Designing a minibinder against the terminase small subunit

The target is the terminase small subunit: MSLYSQFATDKEAEVEGVWVEYGANEDKSVPAFKISRMSKANKKYTKALERATRPHRRAIELETMNNDLAERLFMEVFVDTVLLDWKNIKQRDGVELEFSKKNALKLFEDLPELYDDLQEKAKKASLFREETLEEEAGN

The starting binder is: EEEEESEEEEEEDMELIKKFLSTQARRMGPRFERTLEFILAVAGENEELARFVRELLREIRRR

Computed backbone of the complex, before any changes:
């Protein structure tokens, strides 16, 4: 974790995001994901969800959408708005996995518990900012 | 002001999101809890969305 990830100001955290590290690879490199803090004023996630759901309006209204597709849409929105970068992500064969939307979606489909944990980490980053504002307002 | 799309389009988009979230909460049950918690956290000042998601979370947690 960089010093900037540890001590970034609120503005830098919203623009630069924060690095979330996981256990080291066999070669000692540290897999990490850079995730955005979704502030109260940041509507990127909600707007992306609107855009993602519009093409599927009829299927959503009729409740006929395939479950795998529905789960993929949430992953796509997360990748489009919250996931900023990664480093030291290896495939099963040890080959480095380049950061891209396609690769991120595949990784999360293969490892859904990783996706869930990244959502939790992003949630905590967002709530930390909100708690700070409440303390300043005396609530 | 402006850039809207209309207020009707914004309302239609919100209703579509609510329908989508509701359907997925019923289909996935507890497996959708983490995603709903994230959505609640990023809803921010969108009180309509936040209230709706809180209600979905209460429903999931009672199952």
């Amino acid at each position: 974790m960089s010093l900037y990830s540890q001590f970034a100001t609120d503005k830098e955290a919203e623009v630069e995001g924060v690095w979330v590290e996981y256990g080291a690879n066999e070669d000692k490199s540290v897999p990490a994901f850079k995730i955005s803090r979704m502030s109260k004023a940041n509507k990127k996630y909600t707007k992306a969800l609107e855009r993602a759901t519009r093409p599927h309006r009829r299927a959503i209204e009729l409740e006929t959408m395939n479950n795998d597709l529905a789960e993929r849409l949430f992953m796509e929105v997360f990748v489009d708005t919250v996931l900023l970068d990664w480093k030291n992500i290896k495939q099963r064969d040890g080959v480095e996995l380049e950061f891209s939307k396609k690769n991120a979606l595949k990784l999360f489909e293969d490892l859904p518990e990783l996706y869930d944990d990244l959502q939790e980490k992003a949630k905590k980053a967002s709530l930390f900012r909100e708690e700070t504002l409440e303390e300043e307002a005396g609530n | 002001e402006e850039e809207e799309e209309s207020e009707e389009e914004e309302e239609e988009d919100m209703e579509l999101i609510k329908k989508f979230l509701s359907t997925q909460a019923r289909r996935m049950g507890p497996r959708f809890e983490r995603t709903l918690e994230f959505i609640l956290a990023v809803a921010g000042e969108n009180e309509e969305l936040a209230r709706f998601v809180r209600e979905l979370l209460r429903e999931i947690r009672r199952r």

All structures and binding effects here are computed predictions, not measurements.

Making the replacements Ile17Tyr, Gln24Tyr and Val42Tyr in the starting binder greatly weakens predicted binding. The binder's Tyr17 keeps the old contacts with target Leu49 and Glu50, Tyr24 adds a hydrogen bond to target Glu71, and Tyr42 reaches beyond target Met38 and Tyr45 to Val82. These added contacts do not explain the loss, though the large rings may be hard to accommodate. The starting binder remains the reference, the best design so far, on which each variant is built.

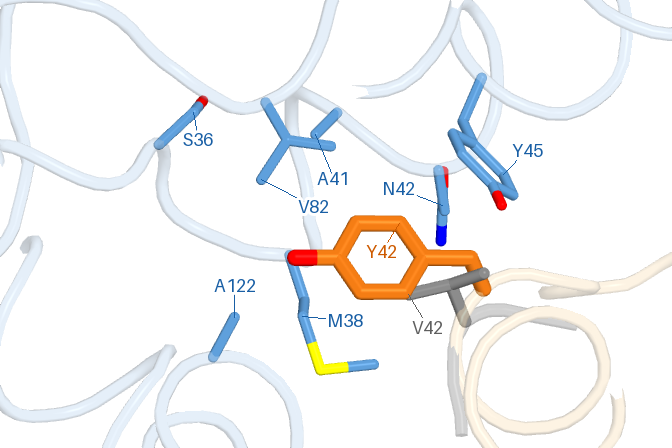
Val42Tyr near target Met38, Tyr45 and Val82, with the old side chain gray, the new one orange and target residues blue. Throughout, dashed lines are the polar contacts of just the one model drawn; some don't hold up in repeat predictions, and the text doesn't count them.

The variant with Arg27Asn, Glu37Tyr and Glu45Tyr is modelled as a weaker binder than the reference. The binder's Arg27 hydrogen-bonds to target Asn67 and the backbone of Glu63 and Met65, bonds that the shorter asparagine loses. Binder Tyr37 gives up a salt bridge to target Lys123. These losses probably outweigh the new hydrogen bond from Tyr45 to target Thr46.

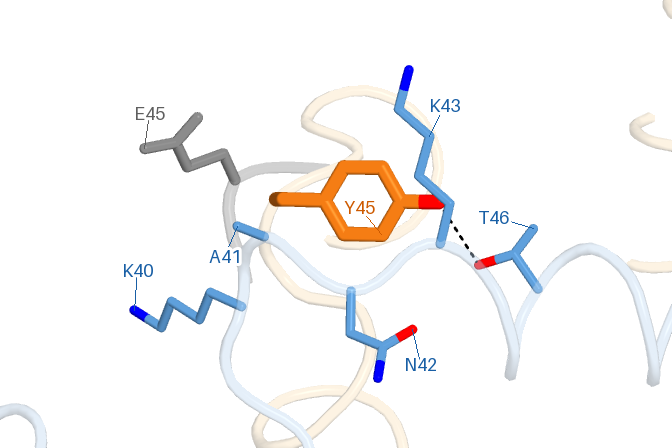
Glu45Tyr beside target Lys40, Asn42, Lys43 and Thr46.

For Gln24Met, Glu33Ile and Arg34Pro, the predicted effect on binding is about neutral. Methionine rests on target Ala70 as glutamine does, and binder position 33 has no lasting contact either way. Proline loses the arginine's salt bridge to target Glu120 but stays against Asp116, suggesting that the bridge is dispensable. The reference is unchanged.

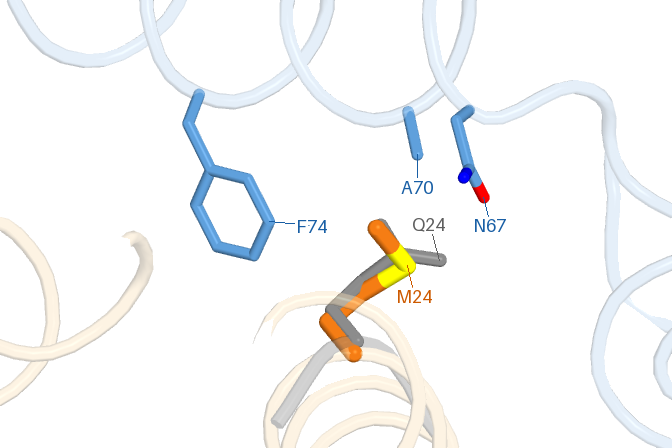
Gln24Met beside target Asn67, Ala70 and Phe74.

Compared with the reference, Phe20Ile, Glu37Tyr and Phe38Met are predicted to reduce affinity. The binder's Phe38 lies in a largely nonpolar patch that includes target Tyr45, Phe78, Val82 and Ala122, whereas methionine reaches only target Phe78 and Gln119. Poorer filling here is a plausible cause, but binder Ile20 also covers less surface than phenylalanine, and Tyr37 again loses the bridge to target Lys123.

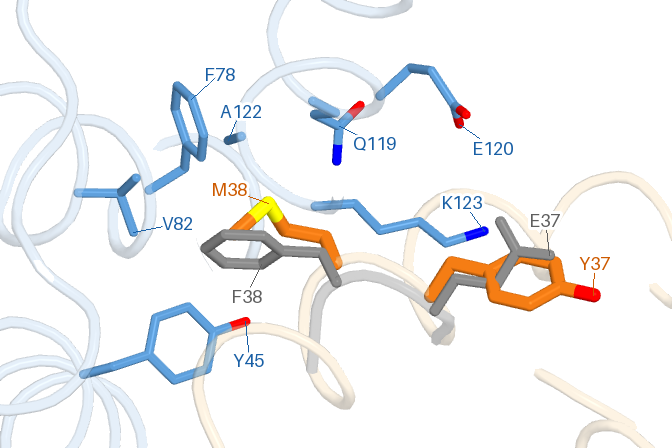
Phe38Met and Glu37Tyr among target Tyr45, Phe78, Gln119 and Lys123.

The takeaway for Glu5Arg, Ser6Thr and Arg34Pro is that predicted binding improves. In the binder's opening loop, Glu5 has no steady partner, but arginine forms a salt bridge with target Glu50, despite the positive Arg54 nearby. Binder Thr6 stays off the target, and Pro34 again touches target Asp116. Since the proline also appears in a neutral variant, the new charge pair is the likeliest explanation, though it is not tested alone. All three replacements enter the reference.

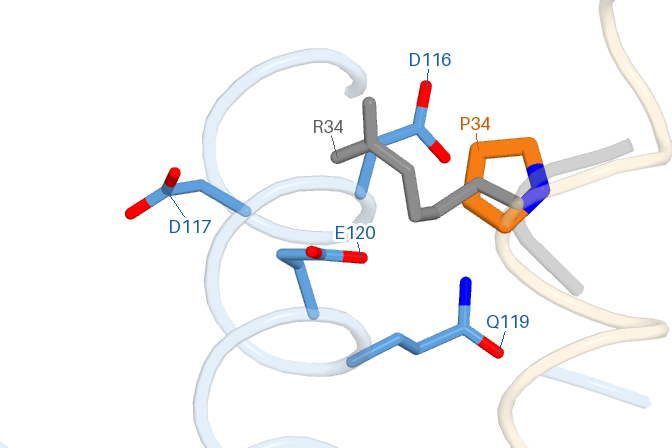
Arg34Pro beside target Asp116, Gln119 and Glu120.

The combination of Gln24Met, Ile39Thr and Ala43Val seems to hurt predicted binding. Binder Met24 still meets target Ala70, and Val43, like the alanine before it, only grazes the target. Binder Thr39 keeps the isoleucine's contact with target Tyr45 and adds a hydrogen bond to it, while Arg27 stops resting on target Asn67. These small shifts leave the cause unclear.

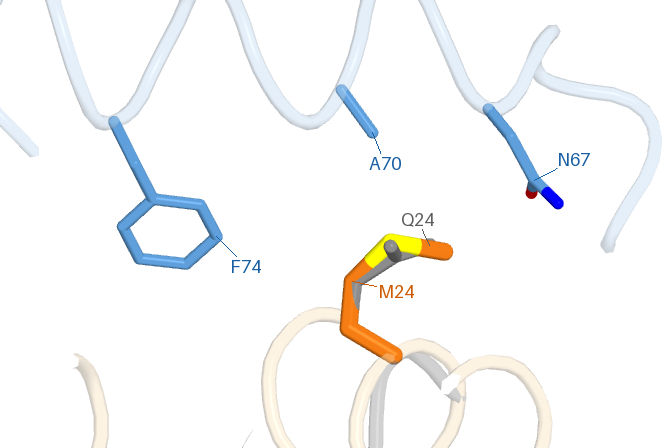
Gln24Met with target Asn67, Ala70 and Phe74.

Together, Glu1Ser, Phe20Leu and Glu45Ser improve predicted binding. The serines replace loop glutamates that hardly reach the target. In the binder's first helix, Leu20 keeps the ring's contacts with target Ile60 and Phe74 but gives up Thr53, Met65, Ala70 and Leu73. Meanwhile, binder Glu12 gains a salt bridge to target Arg57. A smaller hydrophobic residue may let the helix settle better, or shedding negative charge may help. This variant becomes the reference.

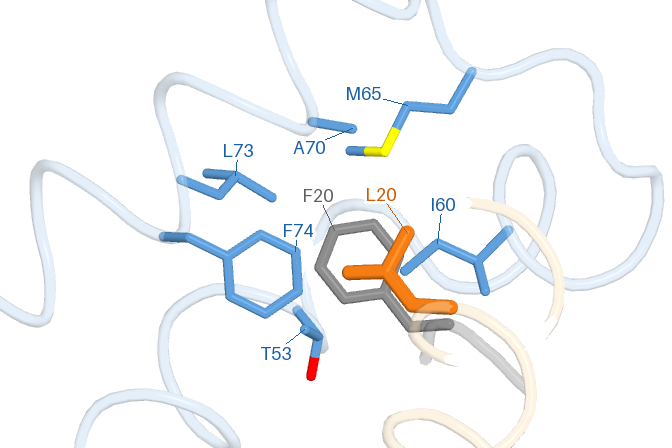
Phe20Leu among target Thr53, Ile60, Met65, Ala70, Leu73 and Phe74.

The Glu3Asp, Met28Leu and Ile39Thr variant is little different from the reference in modelled binding and is not kept. Binder position 3 stays clear of the target, Leu28 loses the methionine's contact with target Glu71, and Thr39 leaves target Phe74 and only brushes Tyr45. A regained hydrogen bond from binder Arg27 to target Asn67 may compensate.

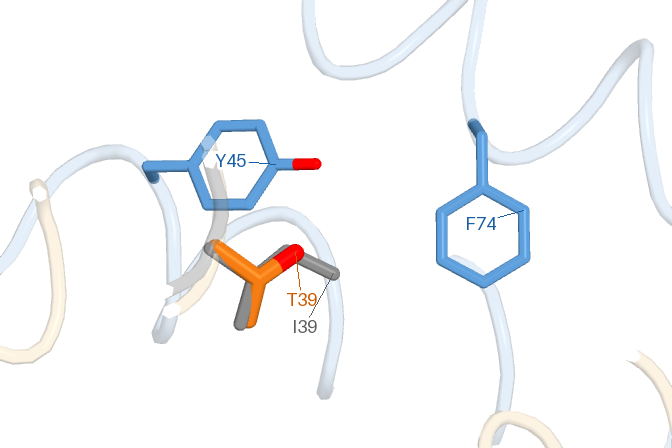
Ile39Thr beside target Tyr45 and Phe74.

For Ile17Val, Glu37Tyr and Ile39Glu, the computed effect on binding is unfavorable. Valine preserves the contacts with target Leu49 and Glu50, but tyrosine forfeits the bridge to target Lys123. Binder Glu39 hydrogen-bonds to target Tyr45 and leaves Phe74, and placing a charge by these rings probably costs it favorable interactions with water. The salt bridges of binder Arg5 and Glu12 also disappear.

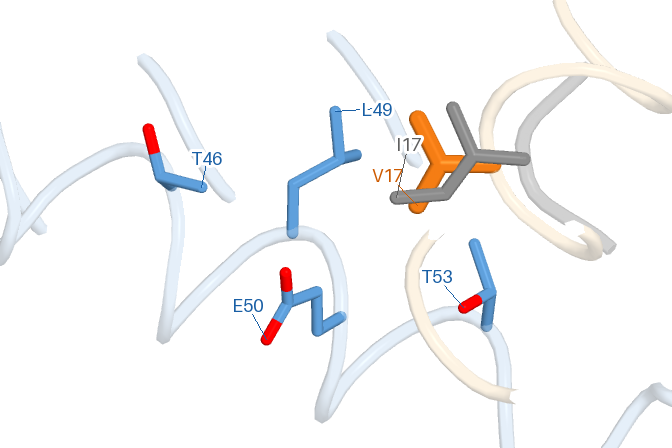
Ile17Val beside target Leu49, Glu50 and Thr53.

Glu2Asn, Leu16Phe and Arg26Lys are predicted to roughly preserve affinity, so the reference stays. Binder position 2 has little contact to lose. Phenylalanine keeps the leucine's contacts with target Arg57 and Ile60, though not Thr53, and lysine maintains the arginine's salt bridge to target Glu63. Both retain the original chemical character, which may be why they are tolerated. Binder Arg5 loses its bridge to target Glu50, so that pair does not seem essential.

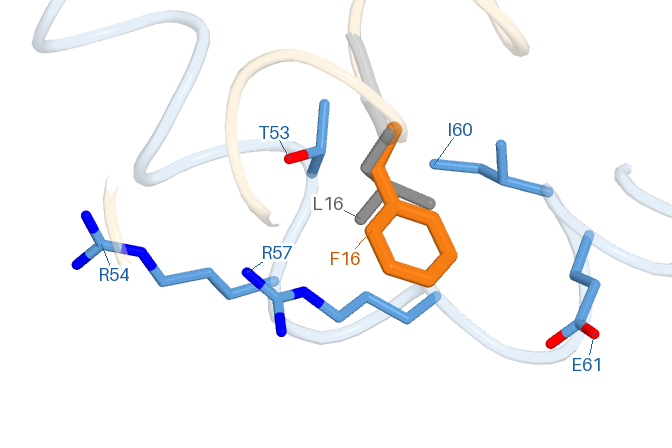
Leu16Phe beside target Thr53, Arg57 and Ile60.

With Leu16Asp, Met28His and Val42Tyr, the upshot is that predicted binding deteriorates. Aspartate gains a salt bridge to target Arg57 but abandons Thr53 and Ile60, probably a poor exchange for nonpolar contact. Binder position 28 shifts from target Glu71 to Asn67. Tyrosine again extends to target Val82, and its presence in another weaker variant hints that it is too bulky for binder position 42.

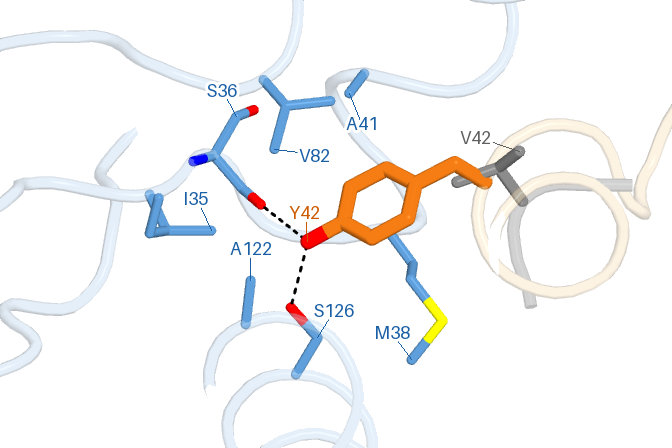
Val42Tyr among target Ser36, Met38, Ala41 and Val82.

The change to Glu2Asp, Glu15Gln and Phe38Ile appears to hurt modelled binding. Binder positions 2 and 15 have little or no target contact before or after, which points toward position 38 in the second helix. There, isoleucine retains target Tyr45 and Ala122 and picks up Met38 and Lys123, but loses Phe78 and Val82. A short, branched side chain apparently cannot fill the patch as a flat ring does.

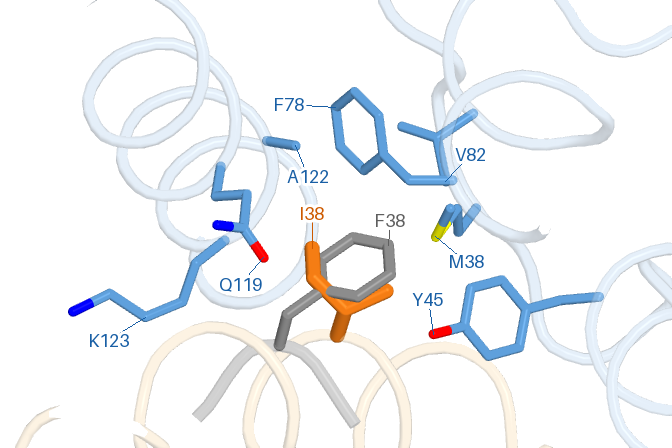
Phe38Ile among target Met38, Tyr45, Phe78, Val82 and Ala122.

Glu12Pro, Glu37Asp and Ala41Glu weaken predicted binding. Proline removes the salt bridge to target Arg57. Aspartate keeps the charge at binder position 37 but, being a carbon shorter, scarcely reaches target Lys123. Binder Arg5 and Asp13 also lose their bridges to target Glu50 and Arg54, respectively. A new hydrogen bond from binder Glu41 to target Ser126 seems too little to offset all this.

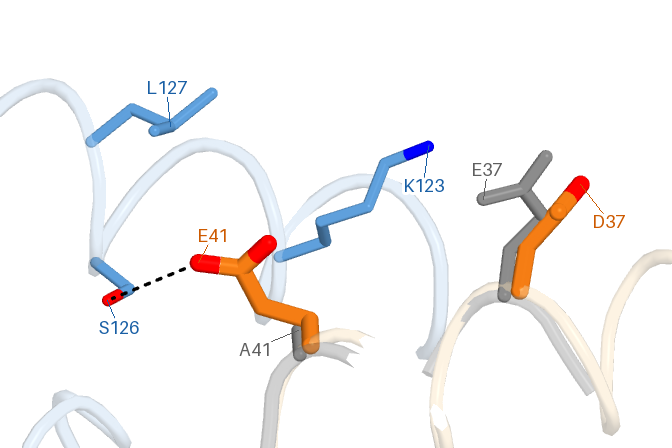
Ala41Glu and Glu37Asp beside target Lys123, Ser126 and Leu127.

The variant carrying Glu2Asp, Ile39Thr and Val42Gly is expected to bind more weakly than the reference. The binder's Val42 sits against target Met38, Asn42 and Tyr45, which glycine only skims, and glycine also tends to loosen a helix. Binder Thr39 trades target Phe74 for a hydrogen bond to Tyr45, while Asp2 has no steady partner. Since Thr39 also occurs in a neutral variant, the glycine is the stronger suspect.

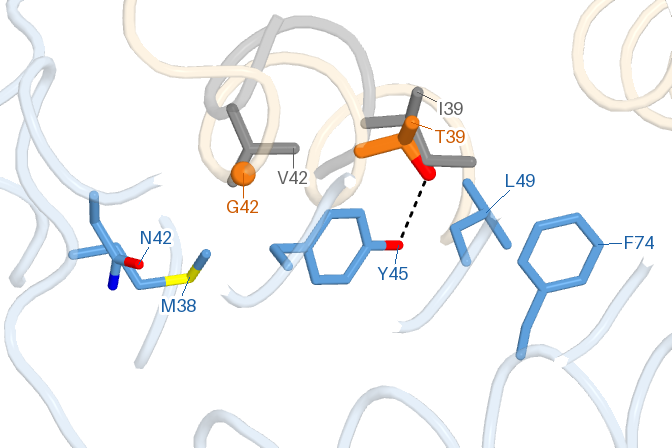
Val42Gly and Ile39Thr near target Met38, Asn42, Tyr45 and Phe74.

For Met14Val, Leu20Arg and Pro34Arg, the predicted effect on binding is strongly unfavorable. The binder cannot be placed reliably on the target, so its new contacts are unknown. In the reference, binder Met14 merely grazes target Glu50, and arginine at position 34 is the starting residue. The likeliest trouble is therefore a long, charged side chain where leucine meets the hydrophobic target residues Ile60 and Phe74.

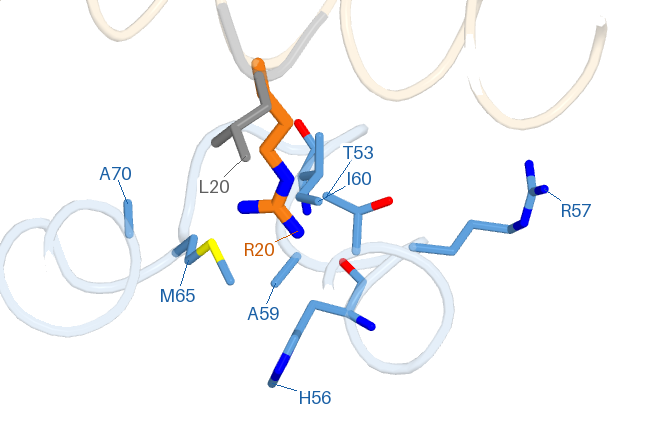
Leu20Arg laid onto the reference's pose, near target Thr53, Arg57, Ile60 and Met65.

Relative to the reference, Glu2Met, Glu12Leu and Leu20Phe are predicted to lower affinity. Phenylalanine recovers its broad footprint, including target Met65 and Leu73, and methionine finds no steady contact. Binder Leu12 cannot form the bridge to target Arg57, and Arg5 loses its bridge to target Glu50. Either the lost charge pairs or the larger ring could be responsible.

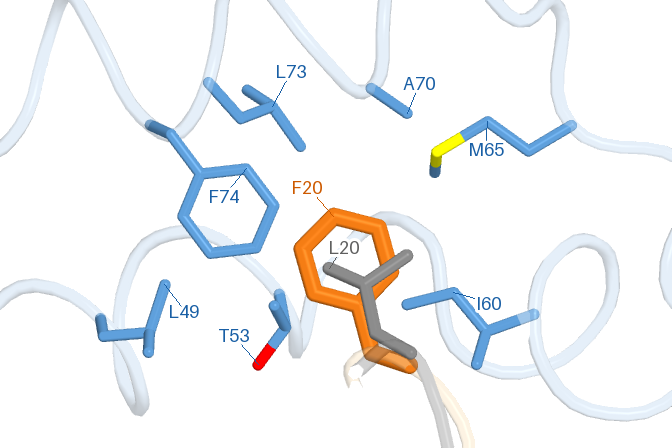
Leu20Phe among target Thr53, Ile60, Met65, Leu73 and Phe74.

The takeaway for Glu2Asp, Ile17Ala and Val42Gly is that computed binding worsens. Aspartate stays off the target, alanine keeps target Leu49 but loses Glu50, and glycine again gives up the valine's close fit against target Met38, Asn42 and Tyr45. Trimming nonpolar side chains from both helices probably leaves the interface underfilled.

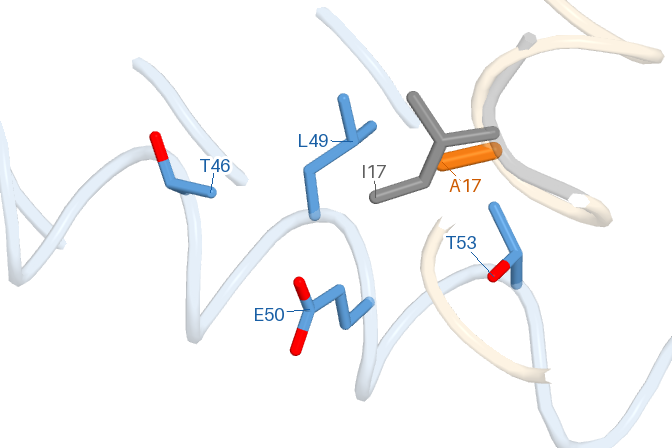
Ile17Ala beside target Leu49, Glu50 and Thr53.

The combination of Arg5Trp, Lys19Asp and Phe32Tyr seems to hurt predicted binding severely. Tryptophan loses the bridge to target Glu50. The binder's Lys19 lies along target Ile60 and Glu61 and pairs with Glu63, whereas aspartate makes little contact and brings a negative charge to an acidic patch. Binder Tyr32 hydrogen-bonds to target Glu71, but both it and binder Thr35 lose contact with target Phe74. Each replacement could contribute.

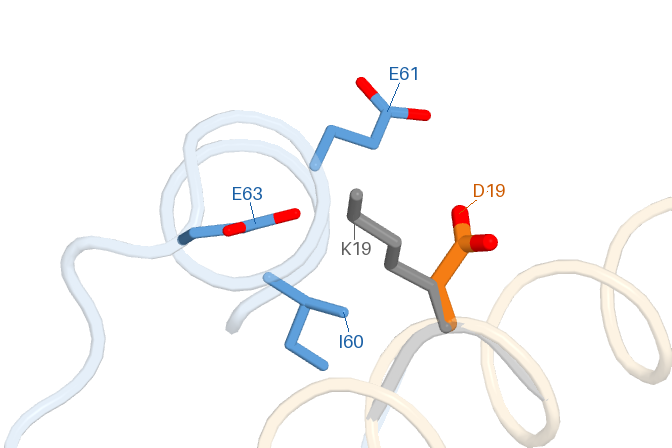
Lys19Asp beside target Ile60, Glu61 and Glu63.

The best design overall carries Glu1Ser, Glu5Arg, Ser6Thr, Phe20Leu, Arg34Pro and Glu45Ser. It is predicted to bind far better than the starting binder, with a confidently modelled interface.

Its sequence is: SEEERTEEEEEEDMELIKKLLSTQARRMGPRFEPTLEFILAVAGSNEELARFVRELLREIRRR

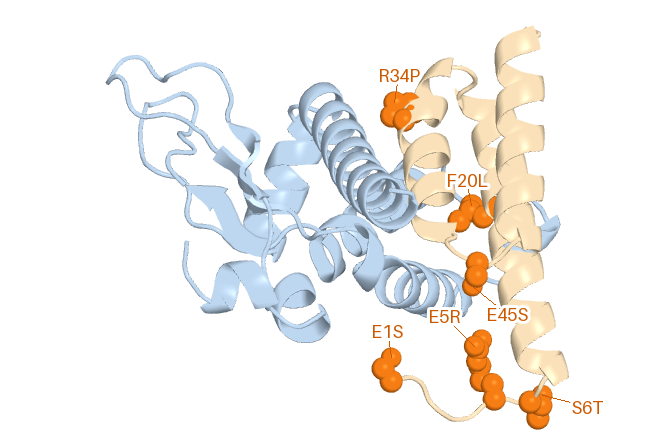
The final complex, with the target pale blue, the binder pale orange and side chains that differ from the start as orange spheres.

The predictions favor a binder with a well-fitted hydrophobic center, although grouped replacements make each preference an inference. On the first helix, nonpolar residues at 16, 17, 20 and 21 cover target Leu49, Ile60 and Phe74, with leucine at 20 in the best design. On the second, Phe32, Thr35 and Ile39 meet target Phe74. Binder position 38 appears to need a ring that reaches target Phe78 and Val82, and position 42 a compact side chain such as valine against target Met38 and Tyr45.

Around this center, the predictions favor complementary charges with enough reach: positive side chains at binder positions 19, 26 and 27 near target Glu63, arginine at 5 near target Glu50, acidic residues at 12 and 13 facing target Arg57 and Arg54, and glutamate at 37 facing target Lys123. They argue against charge at binder positions 16, 20 and 39, an acid at 19, and either glycine or tyrosine at 42. Enlarging a side chain just to touch more of this target is no guarantee of better predicted binding.